# Side-chain substitutions in a minibinder against demethylmenaquinone methyltransferase

The target is a demethylmenaquinone methyltransferase from the Terrabacteria group.

Target sequence: MQWVSSTTSRRGGGISAVRGDSGLPGGRERARMVREMFDRISGRYELLNAVMTAGLYRLWNRRAVDLTWLGPGGRVIDLACGTGSLTRELARRVGPGGYVLGVDFSENMLAAARERPVGQIEYRLGDATRLEGVPSGGFDAATIAYGARNIPDLEALFAEMARVVRNGGRVVCLEIAEPEDPLFARFYGIWFDKIVPRLGAVISGDARAYSYLPESVKEFVSPEGLAAIMRRNGLQSVRWERLAGGIITLHHATKRA

Starting binder sequence: MKKIIILILSYLIFLYIILYVGRGEYYEDGRRYYDEERREEYERNNRIARILIYLFIYVVYFL

The two are predicted to dock like this:
Amino acid sequence: MQWVSSTTSRRGGGISAVRGDSGLPGGRERARMVREMFDRISGRYELLNAVMTAGLYRLWNRRAVDLTWLGPGGRVIDLACGTGSLTRELARRVGPGGYVLGVDFSENMLAAARERPVGQIEYRLGDATRLEGVPSGGFDAATIAYGARNIPDLEALFAEMARVVRNGGRVVCLEIAEPEDPLFARFYGIWFDKIVPRLGAVISGDARAYSYLPESVKEFVSPEGLAAIMRRNGLQSVRWERLAGGIITLHHATKRA
Amino acid sequence: MKKIIILILSYLIFLYIILYVGRGEYYEDGRRYYDEERREEYERNNRIARILIYLFIYVVYFL
């Protein structure tokens, strides 16, 4: 989501004195203002994210890890691994004798992930829908957390997840969802529209960074639709559950023998 | 003062929902299933959450 980045350096033609960067004060001043905004809120943004996100995603990460059925010595691939938050949880579960392969298409995310190295984790640049160099059946489990809604070809994603796990291996998908229950949907609507911006303004001094539920969440396949995609791609015993009143869904399945 | 109290209450309701709502129910093959041993707990937690949300909406829009 790009609410923070969407305030970057747009230099519009209709604007009088602030048209661009070539000697016009607005262009350089606007770029400076955007950078200063990011710097000003980055520390408090991290604190707010740590309070809300760390609690939220530690809770759901732990459940996702449990549903992989991994034990010491296990091998797991974590797709769209980002900075490695779930990846490190998986590494703790499989222990130093296990192996975790974290894959992401963003070099910046992987650079950040590698700043916190763990011996059994390998980070690799790659496309989750086409895992080149990853052998079939090489893993006990495959995970993706908070990445699937940004992947257009979900059939290819789950085909690859099913391909790389062994027969009887586990596939787990954790994702943000739109609540189906009207009361919870109204609560989250008020929460994100009215409460979070005010909380962000108190903590960071800037409410703009915090409003929103992305269109990618609203346009994402339904939970049952995702389950159907998983079934079509060699996965059986596909189950899913709603968490946090429906704002999170957790799908898990077993590769057919 | 009043705004800070609303923020704190909303965060506590948010935490309650995260910690207690939705446990014990899952879907497989389009059918809904329950953890029988935890069905009463799940229903109670859901009822409490709904009451808290109703009160929260009242406080936000009418106070």

All structures and binding effects described here are computed, not measured.

## 1. Position 11

With glutamine in place of Tyr11, the binder's predicted affinity is about that of the starting design, which remains the reference. In the binder's first helix, tyrosine lies against the target's Val51 and Trp191, whereas glutamine keeps only Trp191. An aromatic ring appears dispensable here.

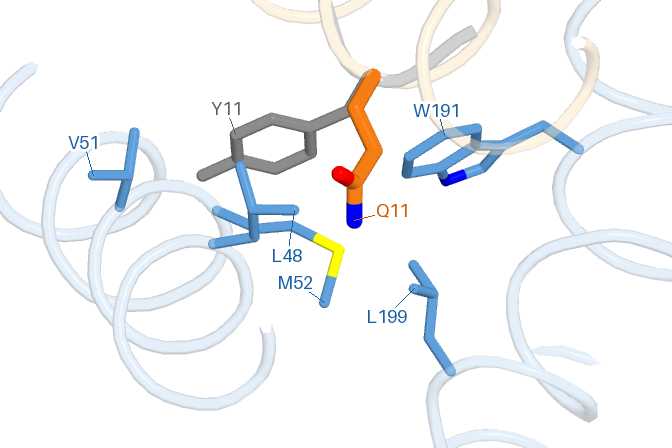
Glutamine in place of Tyr11 near the target's Val51 and Trp191, with the old side chain gray, the new one orange and target residues blue. The close-ups each come from a single predicted structure, whose polar contacts are dashed; the discussion ignores those that don't recur across predictions.

## 2. Position 14

Proline in place of Phe14 is predicted to make the binder bind worse, and is dropped. This first-helix phenylalanine nestles among the target's Met52, Phe187, Tyr188 and Trp191. Proline no longer reaches Met52 or Tyr188, and its lack of a backbone amide hydrogen may also strain the helix.

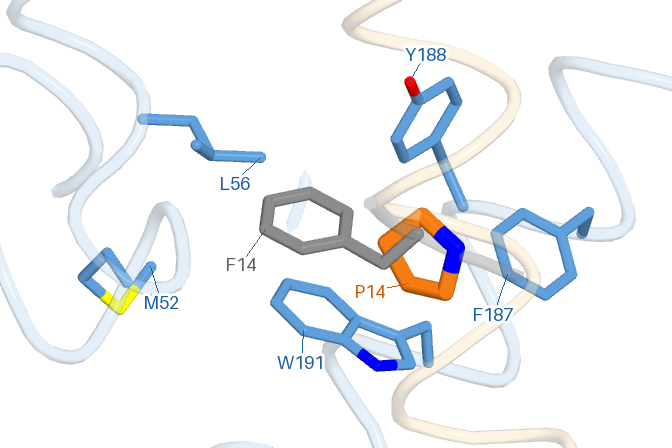
Proline in place of Phe14, with the target's Met52, Phe187, Tyr188 and Trp191.

## 3. Positions 17 and 25

Where valine stands in place of Ile17 and arginine in place of Glu25, computed affinity climbs, and this design becomes the reference. In the first helix, valine keeps the target's Phe184 and trades Phe187 and Ala244 for Tyr188. Loop residue 25 only grazes the target's Glu241, before and after. The binder's Val21 gains backbone hydrogen bonds to the target's Ala244 and Gly245, while its Tyr27 loses the target's Arg242. A better-seated loop may explain the gain, but neither substitution can be credited alone.

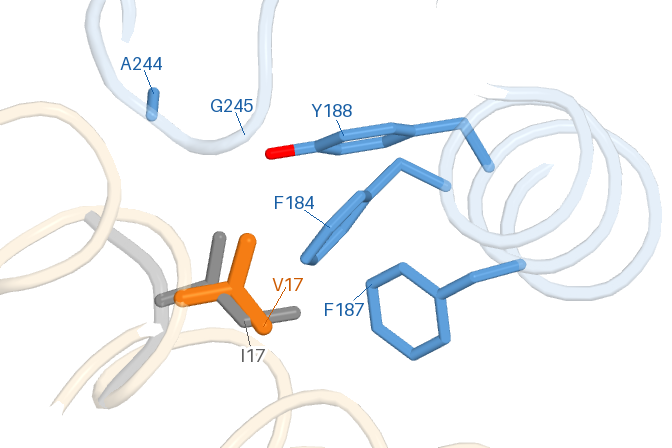
Valine in place of Ile17, with the target's Phe184, Phe187, Tyr188 and Ala244.

## 4. Position 27

The modelled affinity conferred by asparagine in place of Tyr27 roughly equals that of the reference, which stays. In the binder's first strand, tyrosine rests on the target's Trp240 and pairs with its backbone. Asparagine instead hydrogen-bonds to the target's Arg239, which the binder's Tyr26 and Glu28 release. New salt bridges from the binder's Arg23 to the target's Glu180 and Asp181 may offset the losses.

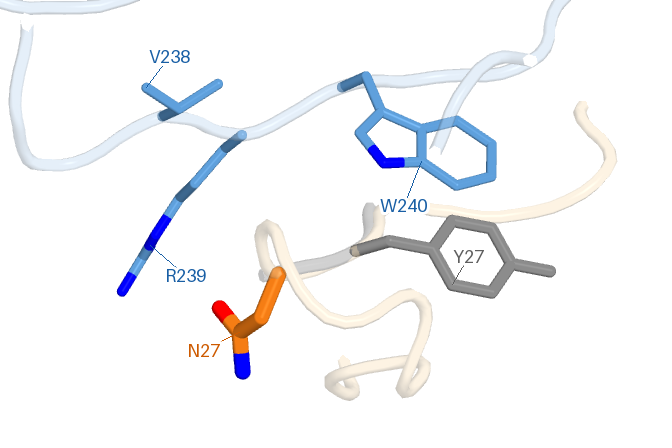
Asparagine in place of Tyr27, beside the target's Arg239 and Trp240.

## 5. Position 28

With arginine in place of Glu28, predicted affinity is far lower, and the reference stands. This strand glutamate forms a salt bridge with the target's Arg239. Arginine still lies against that residue but brings positive charges together, so repulsion is a likely cause.

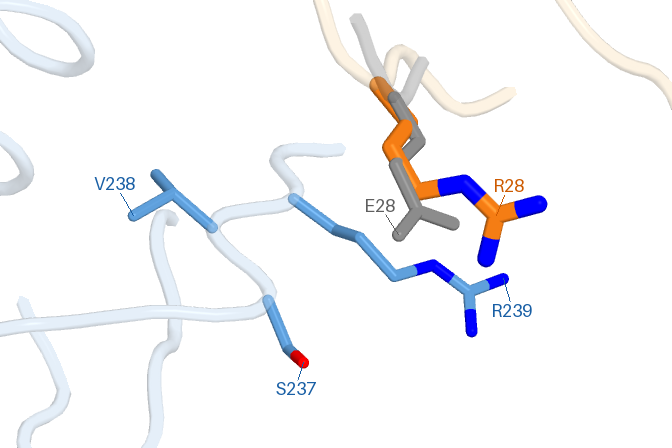
Arginine in place of Glu28, beside the target's Arg239.

## 6. Position 56

Serine in place of Phe56 makes the binder bind far worse in the predictions, and is discarded. From the second helix, phenylalanine covers the target's Phe187, Ile190 and Ile195. The serine design cannot be placed reliably on the target, so its contacts are unknown, but a small polar group would presumably leave this hydrophobic patch unfilled.

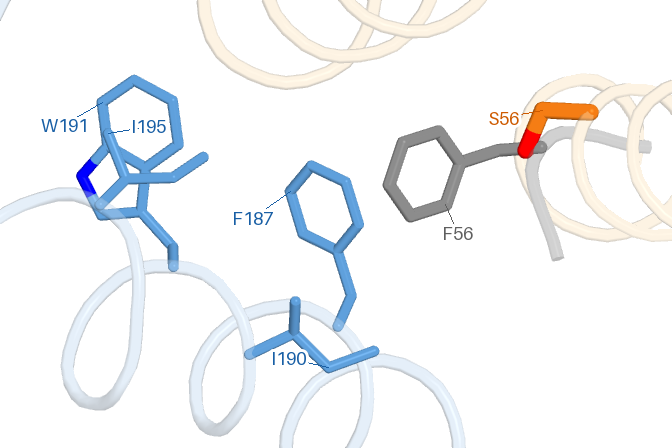
Serine in place of Phe56, with the target's Phe187, Ile190 and Ile195.

## 7. Position 22

With valine in place of Gly22, expected affinity slips, and the reference is unchanged. The loop glycine just brushes the target's Arg242 and Leu243. Valine meets the target's Leu56 instead, and the binder shifts, its Ile13 and Val17 losing hold of the target's Phe187, Phe184 and Tyr188. The loop may need glycine's small size or backbone freedom.

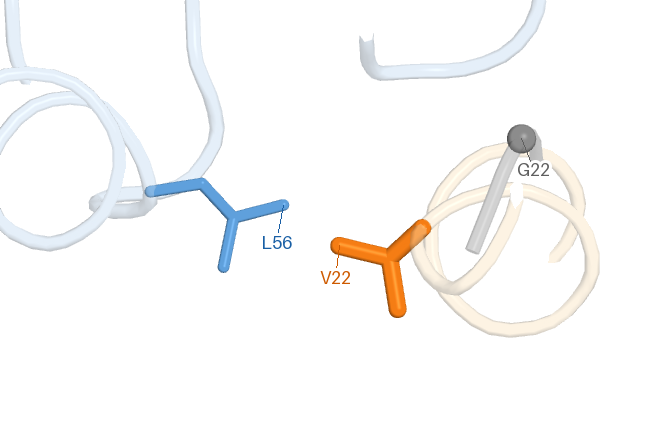
Valine in place of Gly22 near the target's Leu56, with the old binder laid onto the new pose.

## 8. Position 53

The computed affinity conferred by leucine in place of Ile53 trails that of the reference, so isoleucine stays. Both isomers reach from the second helix to the target's Leu183, Phe184 and Phe187. The contacts do not explain the loss, though the different branching may alter the fit.

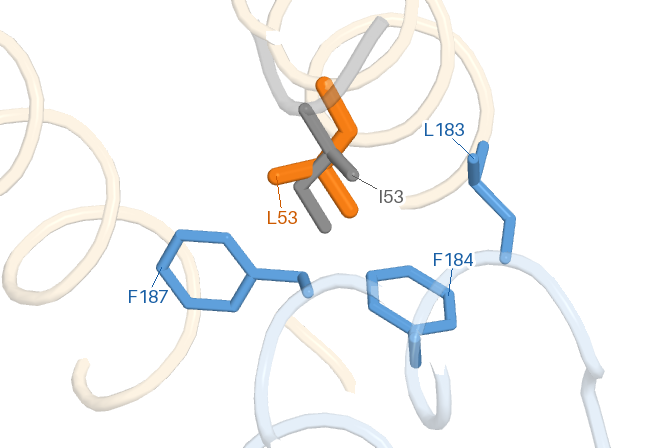
Leucine in place of Ile53, against the target's Leu183, Phe184 and Phe187.

## 9. Position 28

With phenylalanine in place of Glu28, predicted affinity seems much the same, and glutamate is retained. The ring lies on the target's Ser237 and Arg239. The salt bridge to Arg239 disappears, as does that between the binder's Asp29 and the target's Arg231. Aromatic packing may compensate, which suggests that design 5 suffers more from added positive charge than from a missing salt bridge.

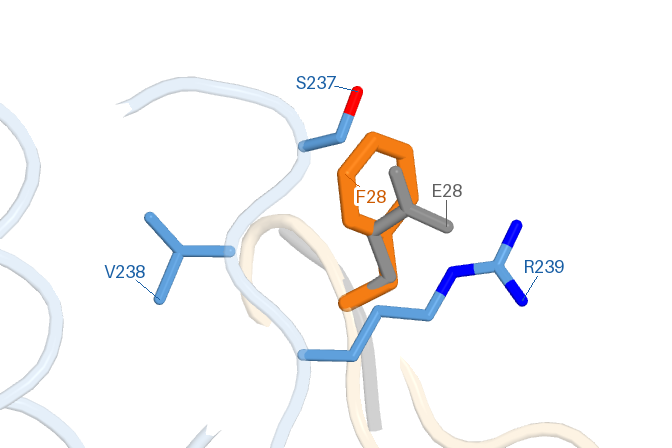
Phenylalanine in place of Glu28, with the target's Ser237 and Arg239.

## 10. Positions 26 and 49

Lysine in place of Tyr26, together with leucine in place of Ala49, is modelled to bind far worse, and neither is kept. In the reference, the strand tyrosine leans on the target's Arg239 and the second-helix alanine on its Phe184. No trustworthy arrangement emerges for the new complex. Lysine might repel Arg239, or leucine might crowd Phe184, but the two effects cannot be separated.

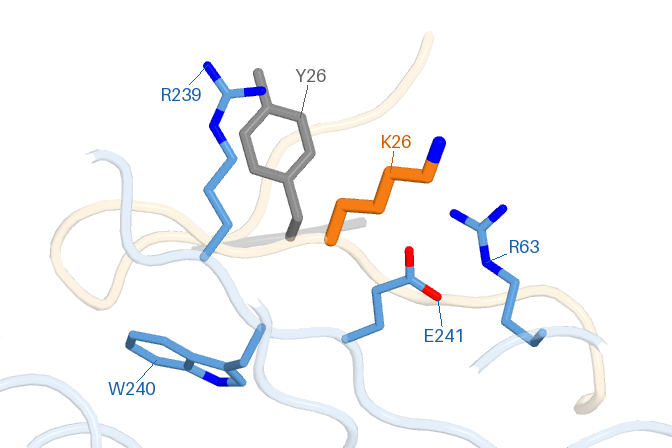
Lysine in place of Tyr26, with the target's Arg239, Trp240 and Glu241.

## 11. Positions 28 and 50

Where leucine stands in place of Glu28 and phenylalanine in place of Arg50, predicted affinity falls steeply, and the reference holds. Leucine touches the target's Arg239 without a salt bridge. In the second helix, arginine pairs with the target's Asp181 and lies along Leu183 and Phe184, whereas phenylalanine keeps only Leu183. Since design 9 tolerates an uncharged residue 28, suspicion falls on losing Arg50, although leucine may contribute.

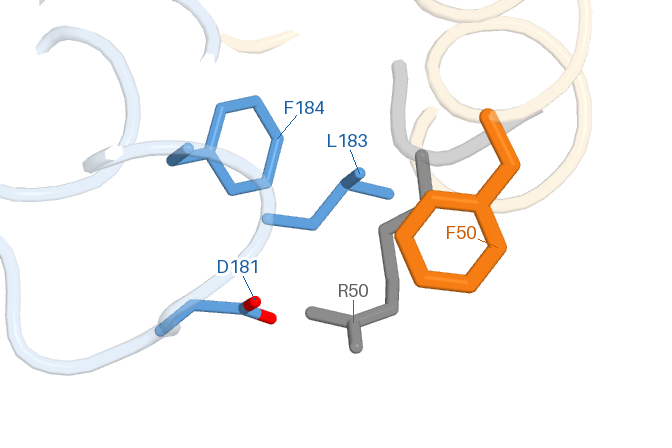
Phenylalanine in place of Arg50, with the target's Asp181, Leu183 and Phe184.

## 12. Position 56

The expected affinity conferred by isoleucine in place of Phe56 falls far short of the reference's, so phenylalanine stays. Isoleucine makes no stable contact with the target, giving up Phe187, Ile190 and Ile195. Taken with serine in design 6, this suggests that hydrophobicity is not enough and that the ring's reach and breadth matter.

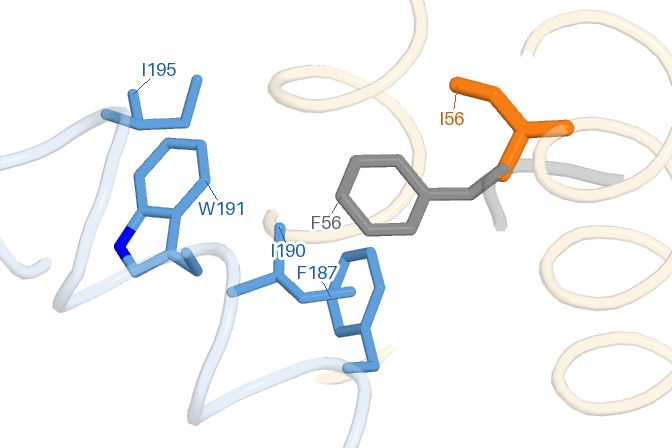
Isoleucine in place of Phe56, with the target's Phe187, Ile190 and Ile195.

## 13. Position 21

With glycine in place of Val21, predicted affinity is higher, and this design becomes the reference. The loop residue gives up side-chain contact with the target's Phe184 and Gly245 and its hydrogen bond to Ala244, keeping the backbone bond to Gly245. The binder's Phe56 now reaches the target's Trp191, and its Arg23 meets the target's Leu243, albeit near the like-charged Arg63. A more pliant loop may let the rest of the binder settle better.

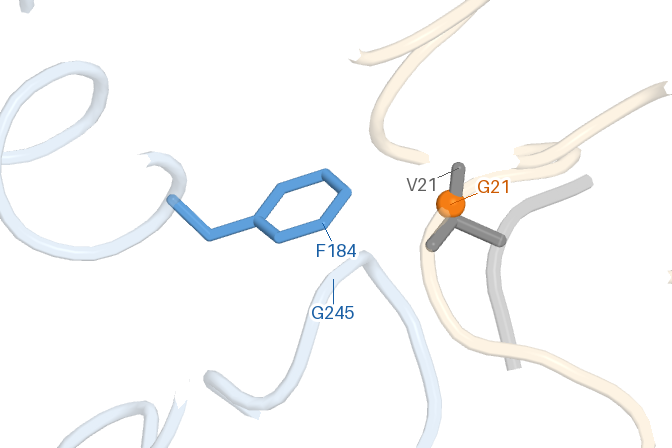
Glycine in place of Val21, near the target's Phe184 and Gly245.

## 14. Position 57

Phenylalanine in place of Ile57 is computed to make the binder bind better, and is carried forward into a new reference. From the second helix, isoleucine touches the target's Arg186 and Ile190, and the ring extends this to Leu183 and Phe187. Broader coverage of the target's helix probably outweighs the contacts that the binder's Val60 and Tyr61 lose with the target's Ile190.

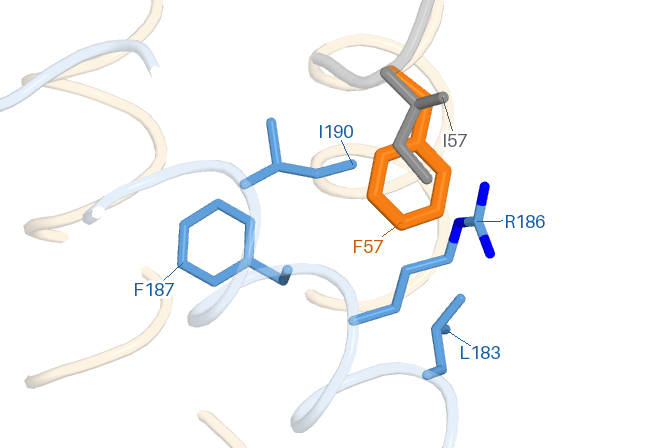
Phenylalanine in place of Ile57, against the target's Leu183, Arg186, Phe187 and Ile190.

## 15. Position 14

With glycine in place of Phe14, modelled affinity slips, and the reference is retained. The ring's packing against the target's Phe187, Tyr188 and Trp191 dwindles to glancing contact with Phe187 and Trp191, which the binder's Ile18 now also meets. Like proline, glycine both removes bulk and suits helices poorly, so either effect could be responsible.

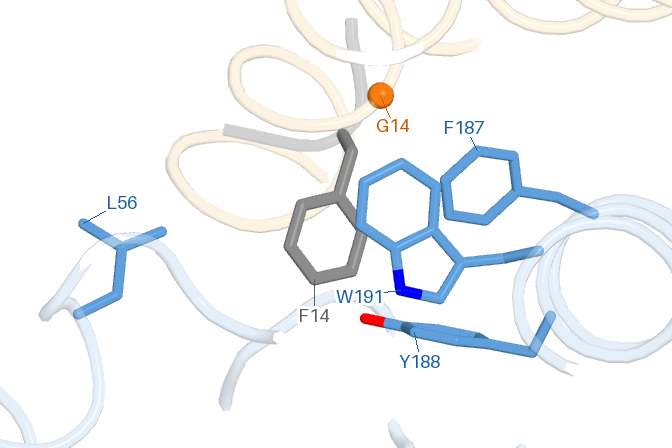
Glycine in place of Phe14, with the target's Phe187, Tyr188 and Trp191.

## 16. Positions 27 and 49

The predicted affinity conferred by asparagine in place of Tyr27 and phenylalanine in place of Ala49 trails far behind that of the reference, and both are dropped. Asparagine again exchanges the target's Trp240 for Arg239. Phenylalanine touches the target's Phe184, as alanine does, while the binder's Ile13 and Val17 lose the target's Phe187 and Tyr188. Crowding at position 49 is plausible and would fit design 10, but asparagine's neutral result in design 4 comes from an earlier reference, so the cause remains uncertain.

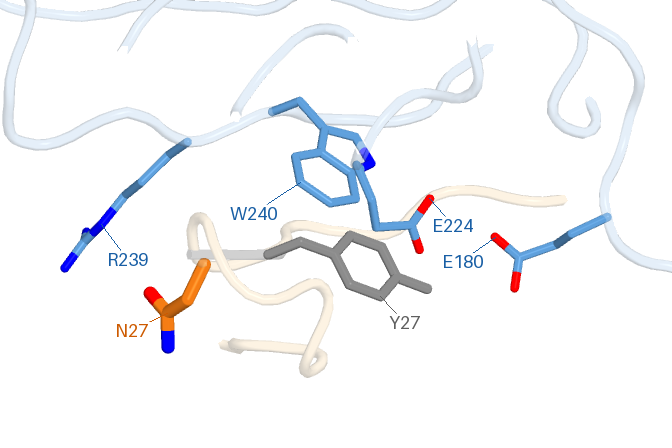
Asparagine in place of Tyr27, with the target's Arg239 and Trp240.

## The best design

Design 14 is the best overall, carrying Val17, Gly21, Arg25 and Phe57. It is predicted to bind far better than the starting design, through a confidently modelled interface.

Final binder sequence: MKKIIILILSYLIFLYVILYGGRGRYYEDGRRYYDEERREEYERNNRIARILIYLFFYVVYFL

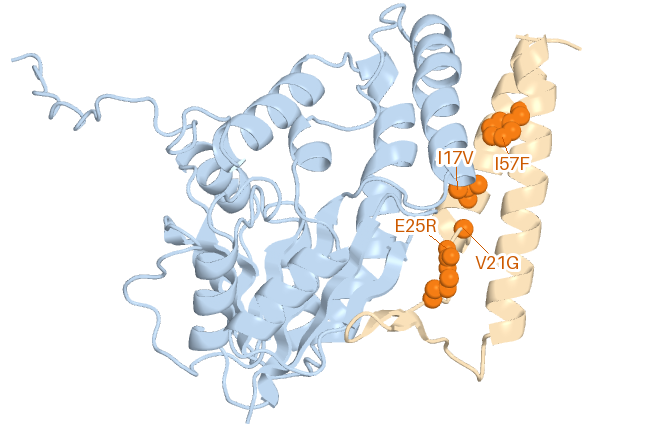
The whole final complex, with the target pale blue, the binder pale orange and side chains that differ from the start as orange spheres.

## What the target wants

The predictions favor broad hydrophobic coverage of the target's helical surface from Leu183 to Ile195, centred on Phe187. The binder supplies it with phenylalanine at 14, 56 and 57 and isoleucine at 53, supported by Val17. Smaller residues at 14 and 56 fare poorly, as does leucine at 53, whereas position 11 accepts glutamine.

In the binder's loop, the predictions favor glycine over valine at both 21 and 22, with Gly21 hydrogen-bonded to the target's Gly245. The following strand pairs with the target's Trp240, although an alternative arrangement can be tolerated. Facing the target's Arg239, binder position 28 takes glutamate or phenylalanine, and positive charge there is best avoided. More tentatively, because the evidence comes from paired substitutions, the predictions favor keeping the binder's Ala49 small beside the target's Phe184 and retaining its Arg50 opposite the target's Asp181.